Researcher: Which surface does this minibinder cover on the DUF1937 domain-containing protein from Maridesulfovibrio?

Target: MNFIPSKPLSDLAKAPLKIYLACPYTHPDPEVRTSRYEAVNIAAAKIIVAGHIVYSPISHSHGITNTGLPMDWTFWKRIDQEFIRWADQVWILKLEGWEQSHGIGAELELAANELKVVRFVSPEHCNVSSF

Starting binder: QKKLLKEFIDAIEEFFEEFFEMMKSAKSKKDISEDDKDKLYMYYLMFKAYNKKFLKRIKKLLKGGGSKKAVKKVMKKYKRQLKYFLADFKEDLQ

A model of the two together, with the target as the first chain:
Amino acid sequence: MNFIPSKPLSDLAKAPLKIYLACPYTHPDPEVRTSRYEAVNIAAAKIIVAGHIVYSPISHSHGITNTGLPMDWTFWKRIDQEFIRWADQVWILKLEGWEQSHGIGAELELAANELKVVRFVSPEHCNVSSF
Amino acid sequence: QKKLLKEFIDAIEEFFEEFFEMMKSAKSKKDISEDDKDKLYMYYLMFKAYNKKFLKRIKKLLKGGGSKKAVKKVMKKYKRQLKYFLADFKEDLQ
């Protein structure tokens, strides 16, 4: 019972959805990037438990970038665009700093190109107790 | 064809009025933060992008002889997206 959202996400889960879960990531401080990675994993886990299918680009790419790949949107755009096409909805996780994220801005434009439903979700609305 | 485009534009205008009333309410705060300004701008970017893309899709369907059913389906999707947009925006203004 860590939160009661104004509109429970479970009302949207009666028919399983394919969700693209975006969050802010890029930051000069690697501890901030790791914190964002951990937070989005918790949100994705809650979404999975709710019965949805989720793709979280940061959950996917964080470990891969440790091999030395770029972290920027231009490099990952092709991959992320395919998963946005796959998704029923694009969810923006409102972690601190999301309002200034260039990556989220780019993902919003792609979602609009694909005419996808977009939701702006707080960590509390994903049943994420650690926020 | 012209009637369906007018119906879509009317829906945009109705939603635009509601969105701007919410923006006016947000701007009436005495100490609006830079984070709040960036938040309003992010919602504005989404609103602008979606209206542009949906309008383009409707015009393409009408130009290509798309059925009234196909146009109404896209209009229904647009209205649903904007209802979600307003709900999320209202929650952020609290």

Modeller: Its second and third helices cover a helical stretch of the target, a neighbouring strand and nearby loops, mixing hydrophobic and charged residues. All structures and binding effects here are computed and would need testing by experiment.

Researcher: What does K77S/Y84Q do in the binder's third helix?

Modeller: Predicted affinity falls sharply. Lys77 hydrogen-bonds to the backbone of target Leu115, and Tyr84 rests on target Val117 and Arg119. The variant has no reliable placement; the smaller side chains may give up both supports, but their effects cannot be separated.

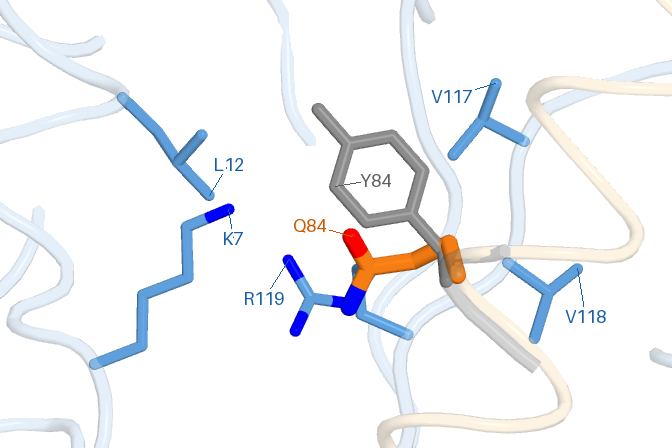
Y84Q near target Val117 and Arg119, overlaid on the earlier pose, with the old side chain gray, the new orange and target residues blue. Each close-up shows one of several predicted models, with close polar atoms joined by dashes; the text follows the consensus of the predictions, so the two can differ.

Researcher: And D38Q/K53L, in the second helix?

Modeller: This is expected to be a much weaker binder than the reference, still the starting design. Asp38 hydrogen-bonds to target Gln100, which Gln38 only grazes. Leu53 keeps lysine's contact with target Ala112 but cannot hydrogen-bond to Asn113. Either loss could matter.

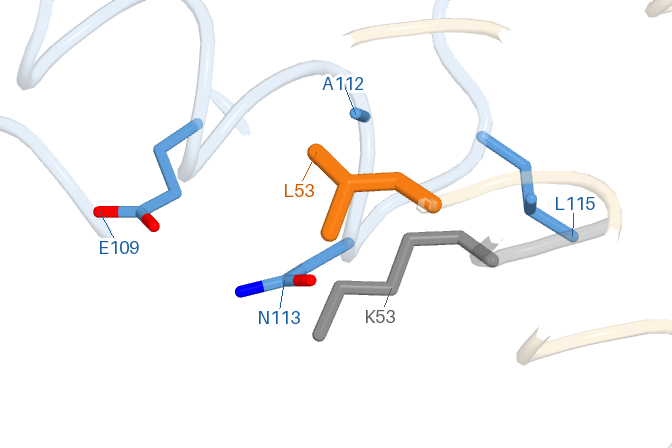
K53L beside target Ala112 and Asn113.

Researcher: What about K39R, in the same helix?

Modeller: Predicted affinity rises, making this the reference. Lys39 lies against target Trp98, while arginine also reaches Glu99. Its broad, positive tip plausibly suits an aromatic ring beside an acid.

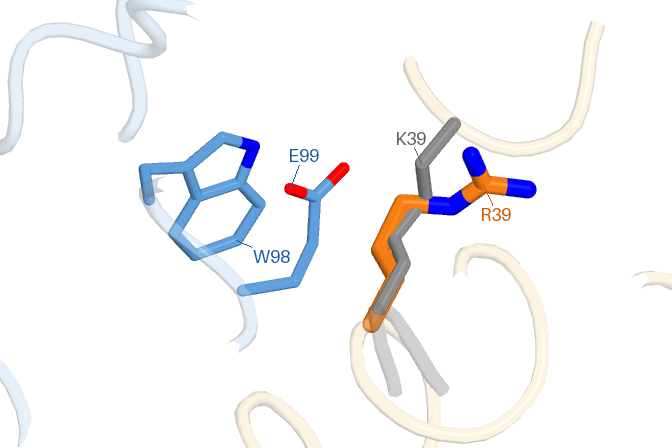
K39R beside target Trp98 and Glu99.

Researcher: How does M42F fare, one turn along?

Modeller: Predicted affinity drops steeply. Met42 fits against target Trp98, Glu99 and Ile104, whereas the variant finds no dependable binding position. In this arrangement, a rigid ring may not fit where flexible methionine does.

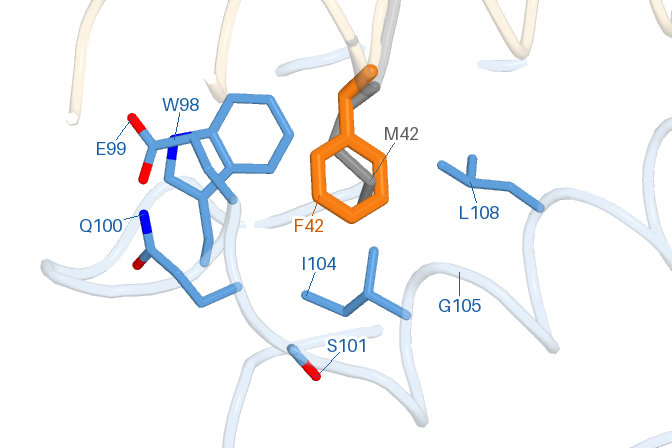
M42F near target Trp98, Glu99 and Ile104.

Researcher: And A49L/Y50F, further along that helix?

Modeller: Predicted affinity is essentially unchanged, so the reference stays. Ala49 hardly reaches target Ala112, while leucine meets it and Glu109. Phe50 touches target Ala111, Ala112 and Val118 but lacks tyrosine's hydrogen bonds to the Lys116 and Val118 backbone. Gain and loss may cancel.

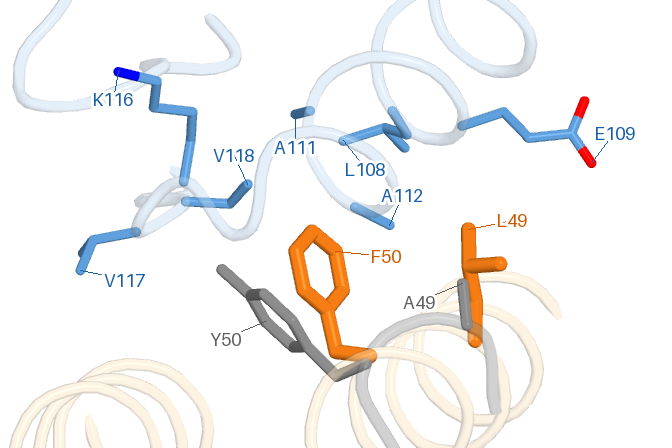
A49L/Y50F near target Glu109, Ala112 and Val118.

Researcher: What follows from Y43L/M46V, also in the second helix?

Modeller: We expect a stronger binder, and it becomes the reference. Leu43 retains tyrosine's contacts with target Trp98 and Phe120. Val46 joins it there, leaving methionine's partners Leu108, Ala112 and Val118. The binder shifts, bringing its Phe47 against target Phe120. Smaller hydrophobic groups may seat better on these rings, though neither replacement can be credited alone.

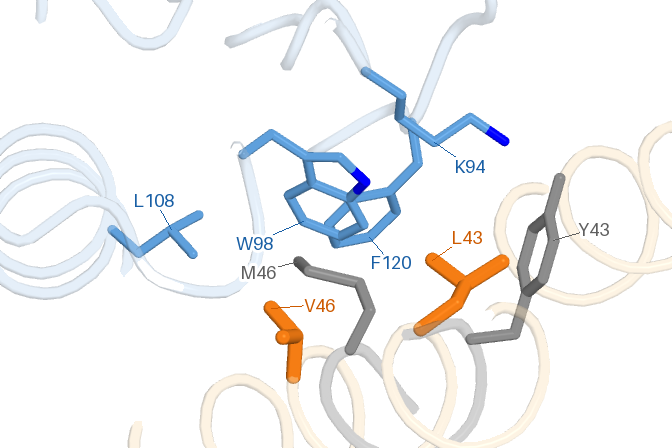
Y43L/M46V near target Trp98 and Phe120, with the old binder overlaid on the new pose.

Researcher: What about R57M/L61G, late in that helix?

Modeller: Predicted affinity falls a long way. Arg57 touches target Leu115 and hydrogen-bonds to the Asn113 backbone; methionine merely brushes Leu115. Gly61 loses leucine's faint contact with that residue, and the binder shifts. The missing bond could contribute, as could glycine loosening the helix.

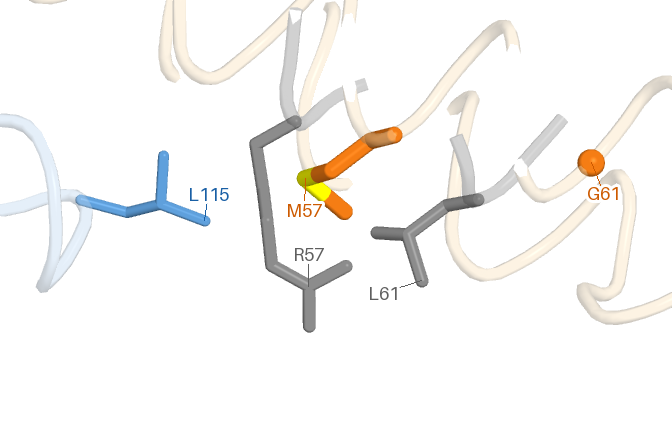
R57M/L61G near target Leu115, with the old binder overlaid on the new pose.

Researcher: And D88F, in the third helix?

Modeller: A far weaker binder is expected, with no trustworthy placement. Asp88 forms a salt bridge with target Arg119 and a hydrogen bond to the Phe120 backbone. Phenylalanine's ring can make neither, which probably explains the loss.

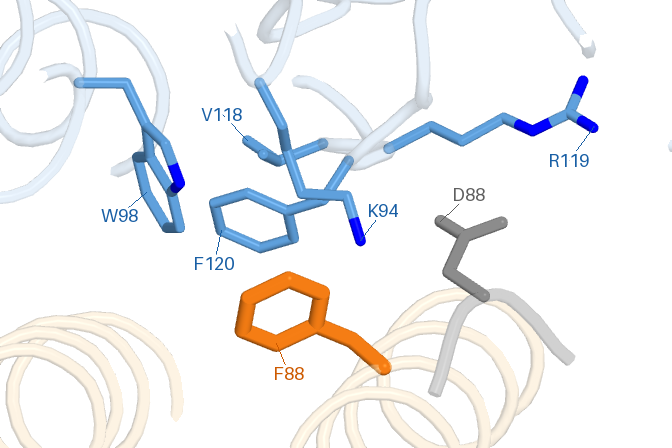
D88F beside target Arg119 and Phe120.

Researcher: Back in the second helix, what does V46S/F54H do?

Modeller: Predicted affinity declines sharply. Ser46 keeps valine's contact with target Phe120 but loses Trp98, while His54, like phenylalanine, touches target Leu115. The binder shifts, and its Leu43 and Phe47 leave Phe120. Both replacements add polarity against hydrophobic partners, a likely cost.

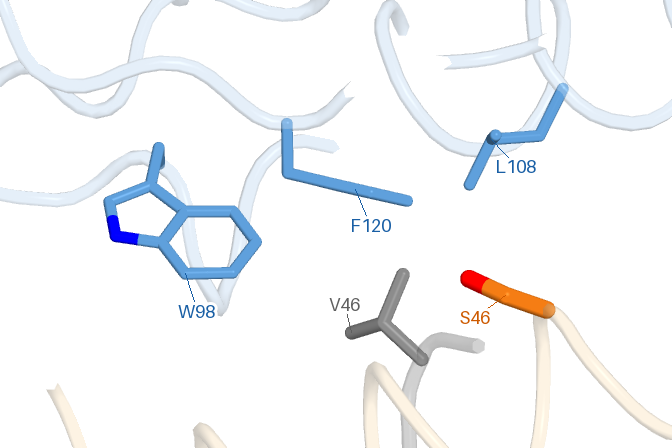
V46S near target Trp98 and Phe120.

Researcher: And F54D alone?

Modeller: The predicted fall in affinity is large, and the complex becomes uncertain. Phe54 covers target Leu115, and a short, charged side chain is presumably a poor partner for that hydrocarbon surface.

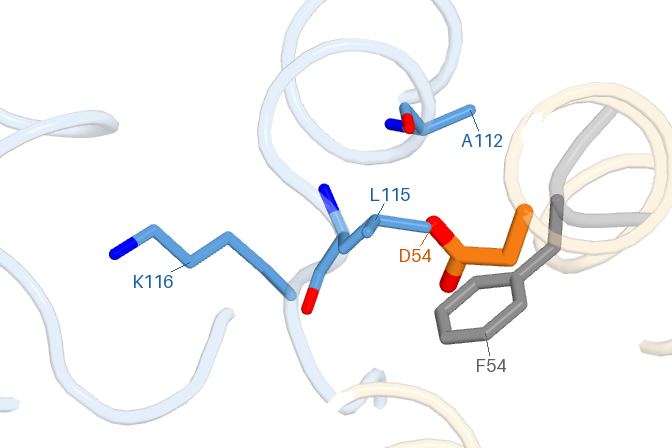
F54D near target Leu115, overlaid on the earlier pose.

Researcher: What about D38S/A49L, both in that helix?

Modeller: Predicted affinity rises, and this becomes the reference. Neither old residue has a steady contact in the preceding reference. Ser38 skims target Glu99 and Gln100, while Leu49 lies across Leu108, Glu109 and Ala112. The binder shifts: its Lys53 gains a hydrogen bond to target Asn113, and Leu43 leaves Trp98 and Phe120. Leucine's added coverage may help, as may removing an acid near Glu99.

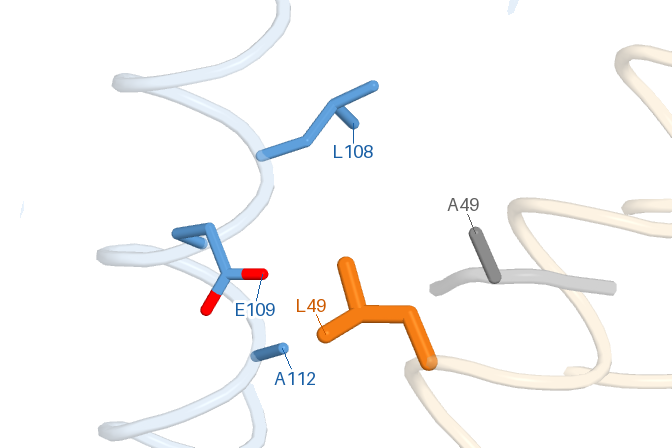
A49L beside target Leu108, Glu109 and Ala112.

Researcher: And K56E/K76R, one in each helix?

Modeller: Predicted affinity holds about level, and neither is kept. Neither position steadily touches the target before or after, which may explain why even a charge reversal is tolerated.

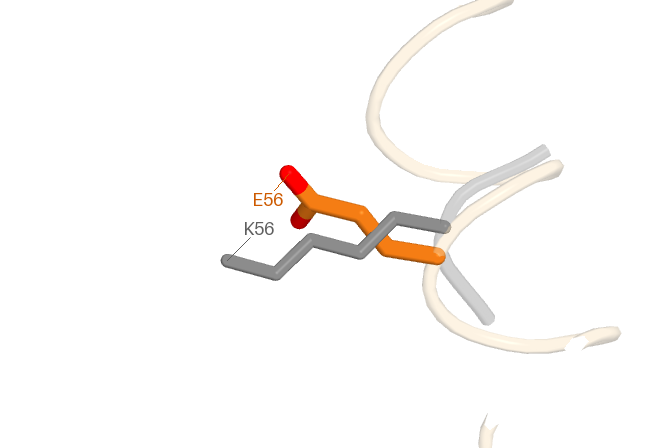
K56E, with no target residue close enough to draw.

Researcher: How does L49R/F85D compare, again spanning both helices?

Modeller: It is expected to be a weaker binder. Arg49 gives up leucine's contacts with target Leu108, Glu109 and Ala112. Asp85 trades phenylalanine's contact with target Phe120 for a salt bridge to Arg119, and the binder shifts. The bridge apparently cannot repay the lost contacts.

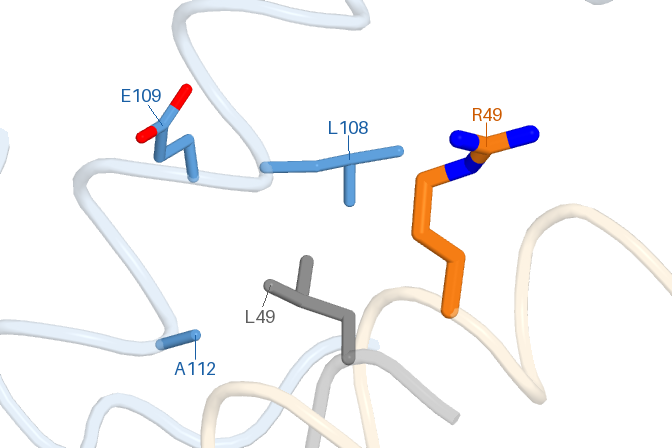
L49R near target Leu108, Glu109 and Ala112.

Researcher: What does M42F/Y50F do in the second helix?

Modeller: Predicted affinity barely moves, so the reference stands. Phe42 keeps methionine's contacts with target Trp98 and Glu99 and adds Leu108 and Phe120. Phe50 loses tyrosine's hydrogen bonds to the target backbone at Ala112 and Lys116 but gains contact with Ala111. Given M42F's earlier result, room for that ring seems to depend on its surroundings.

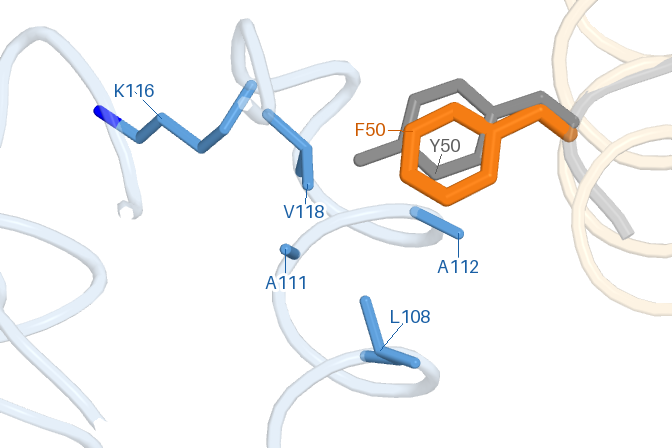
Y50F near target Ala111, Ala112 and Lys116.

Researcher: And K53L by itself?

Modeller: A much weaker binder is expected. Leucine touches target Ala112 and Asn113 but loses lysine's hydrogen bond to Asn113. With the replacement isolated, the inference is firmer: this site favors a charged, hydrogen-bonding tip over hydrophobic contact alone.

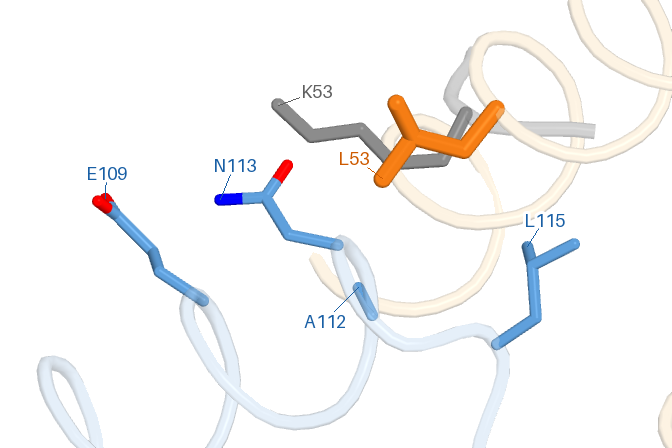
K53L beside target Ala112 and Asn113.

Researcher: What about R39K, restoring the original residue?

Modeller: Predicted affinity stays about the same, and Arg39 remains. Either side chain now only grazes target Glu99, so arginine's earlier advantage probably depends on how the binder sits.

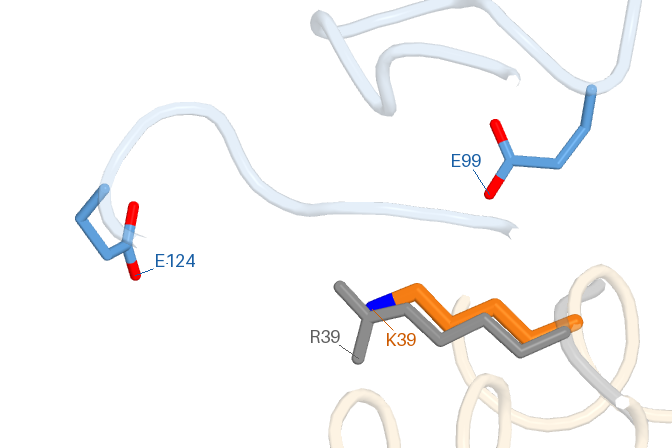
R39K near target Glu99.

Researcher: And D35Q/V71L, in the second and third helices respectively?

Modeller: No real change in affinity is predicted, and neither is kept. Asp35 has no steady contact, and glutamine just brushes target Glu99. Position 71 lacks steady contact as either valine or leucine, so both sites appear peripheral.

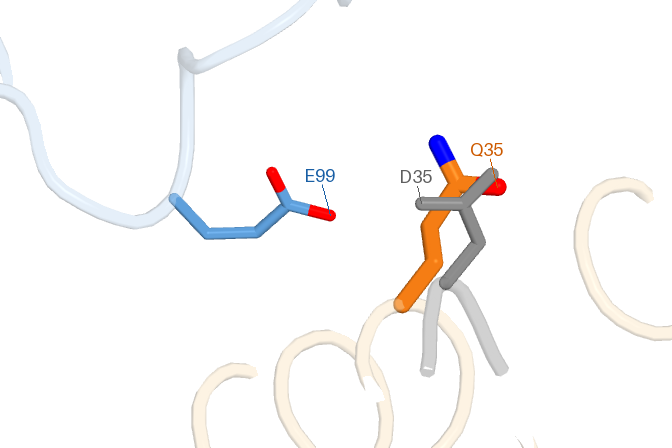
D35Q near target Glu99.

Researcher: Which design is best overall?

Modeller: The reference carrying D38S/K39R/Y43L/M46V/A49L, which has a confidently modelled interface and is expected to be a much stronger binder than the start.

Final binder: QKKLLKEFIDAIEEFFEEFFEMMKSAKSKKDISEDDKSRLYMLYLVFKLYNKKFLKRIKKLLKGGGSKKAVKKVMKKYKRQLKYFLADFKEDLQ

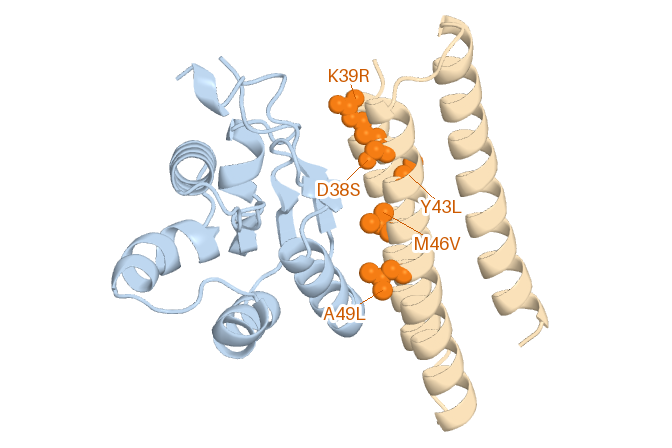
The final complex, with the target pale blue, the binder pale orange and the replaced side chains as orange spheres.

Researcher: What does this target want from a binder?

Modeller: The predictions favor hydrophobic coverage bordered by specific polar bonds. Binder Met42, Val46, Phe85 and Phe89 cover the patch around target Trp98 and Phe120. Leu49 and Tyr50 sit around target Ala112, and Phe54 covers Leu115.

Among polar contacts, single replacements most clearly support binder Lys53 bonding to target Asn113 and Asp88 pairing with Arg119. Binder Arg57 beside target Leu115, Lys77 bonding to its backbone, and Tyr84 against Val117 and Arg119 also look worth keeping, though each is changed only in a pair.

The predictions discourage hydrophobic replacements at binder positions 53 and 88, an acid at 54 and, less certainly, polar or charged groups at 46, 49 and 85. A ring at 42 is risky and depends on context.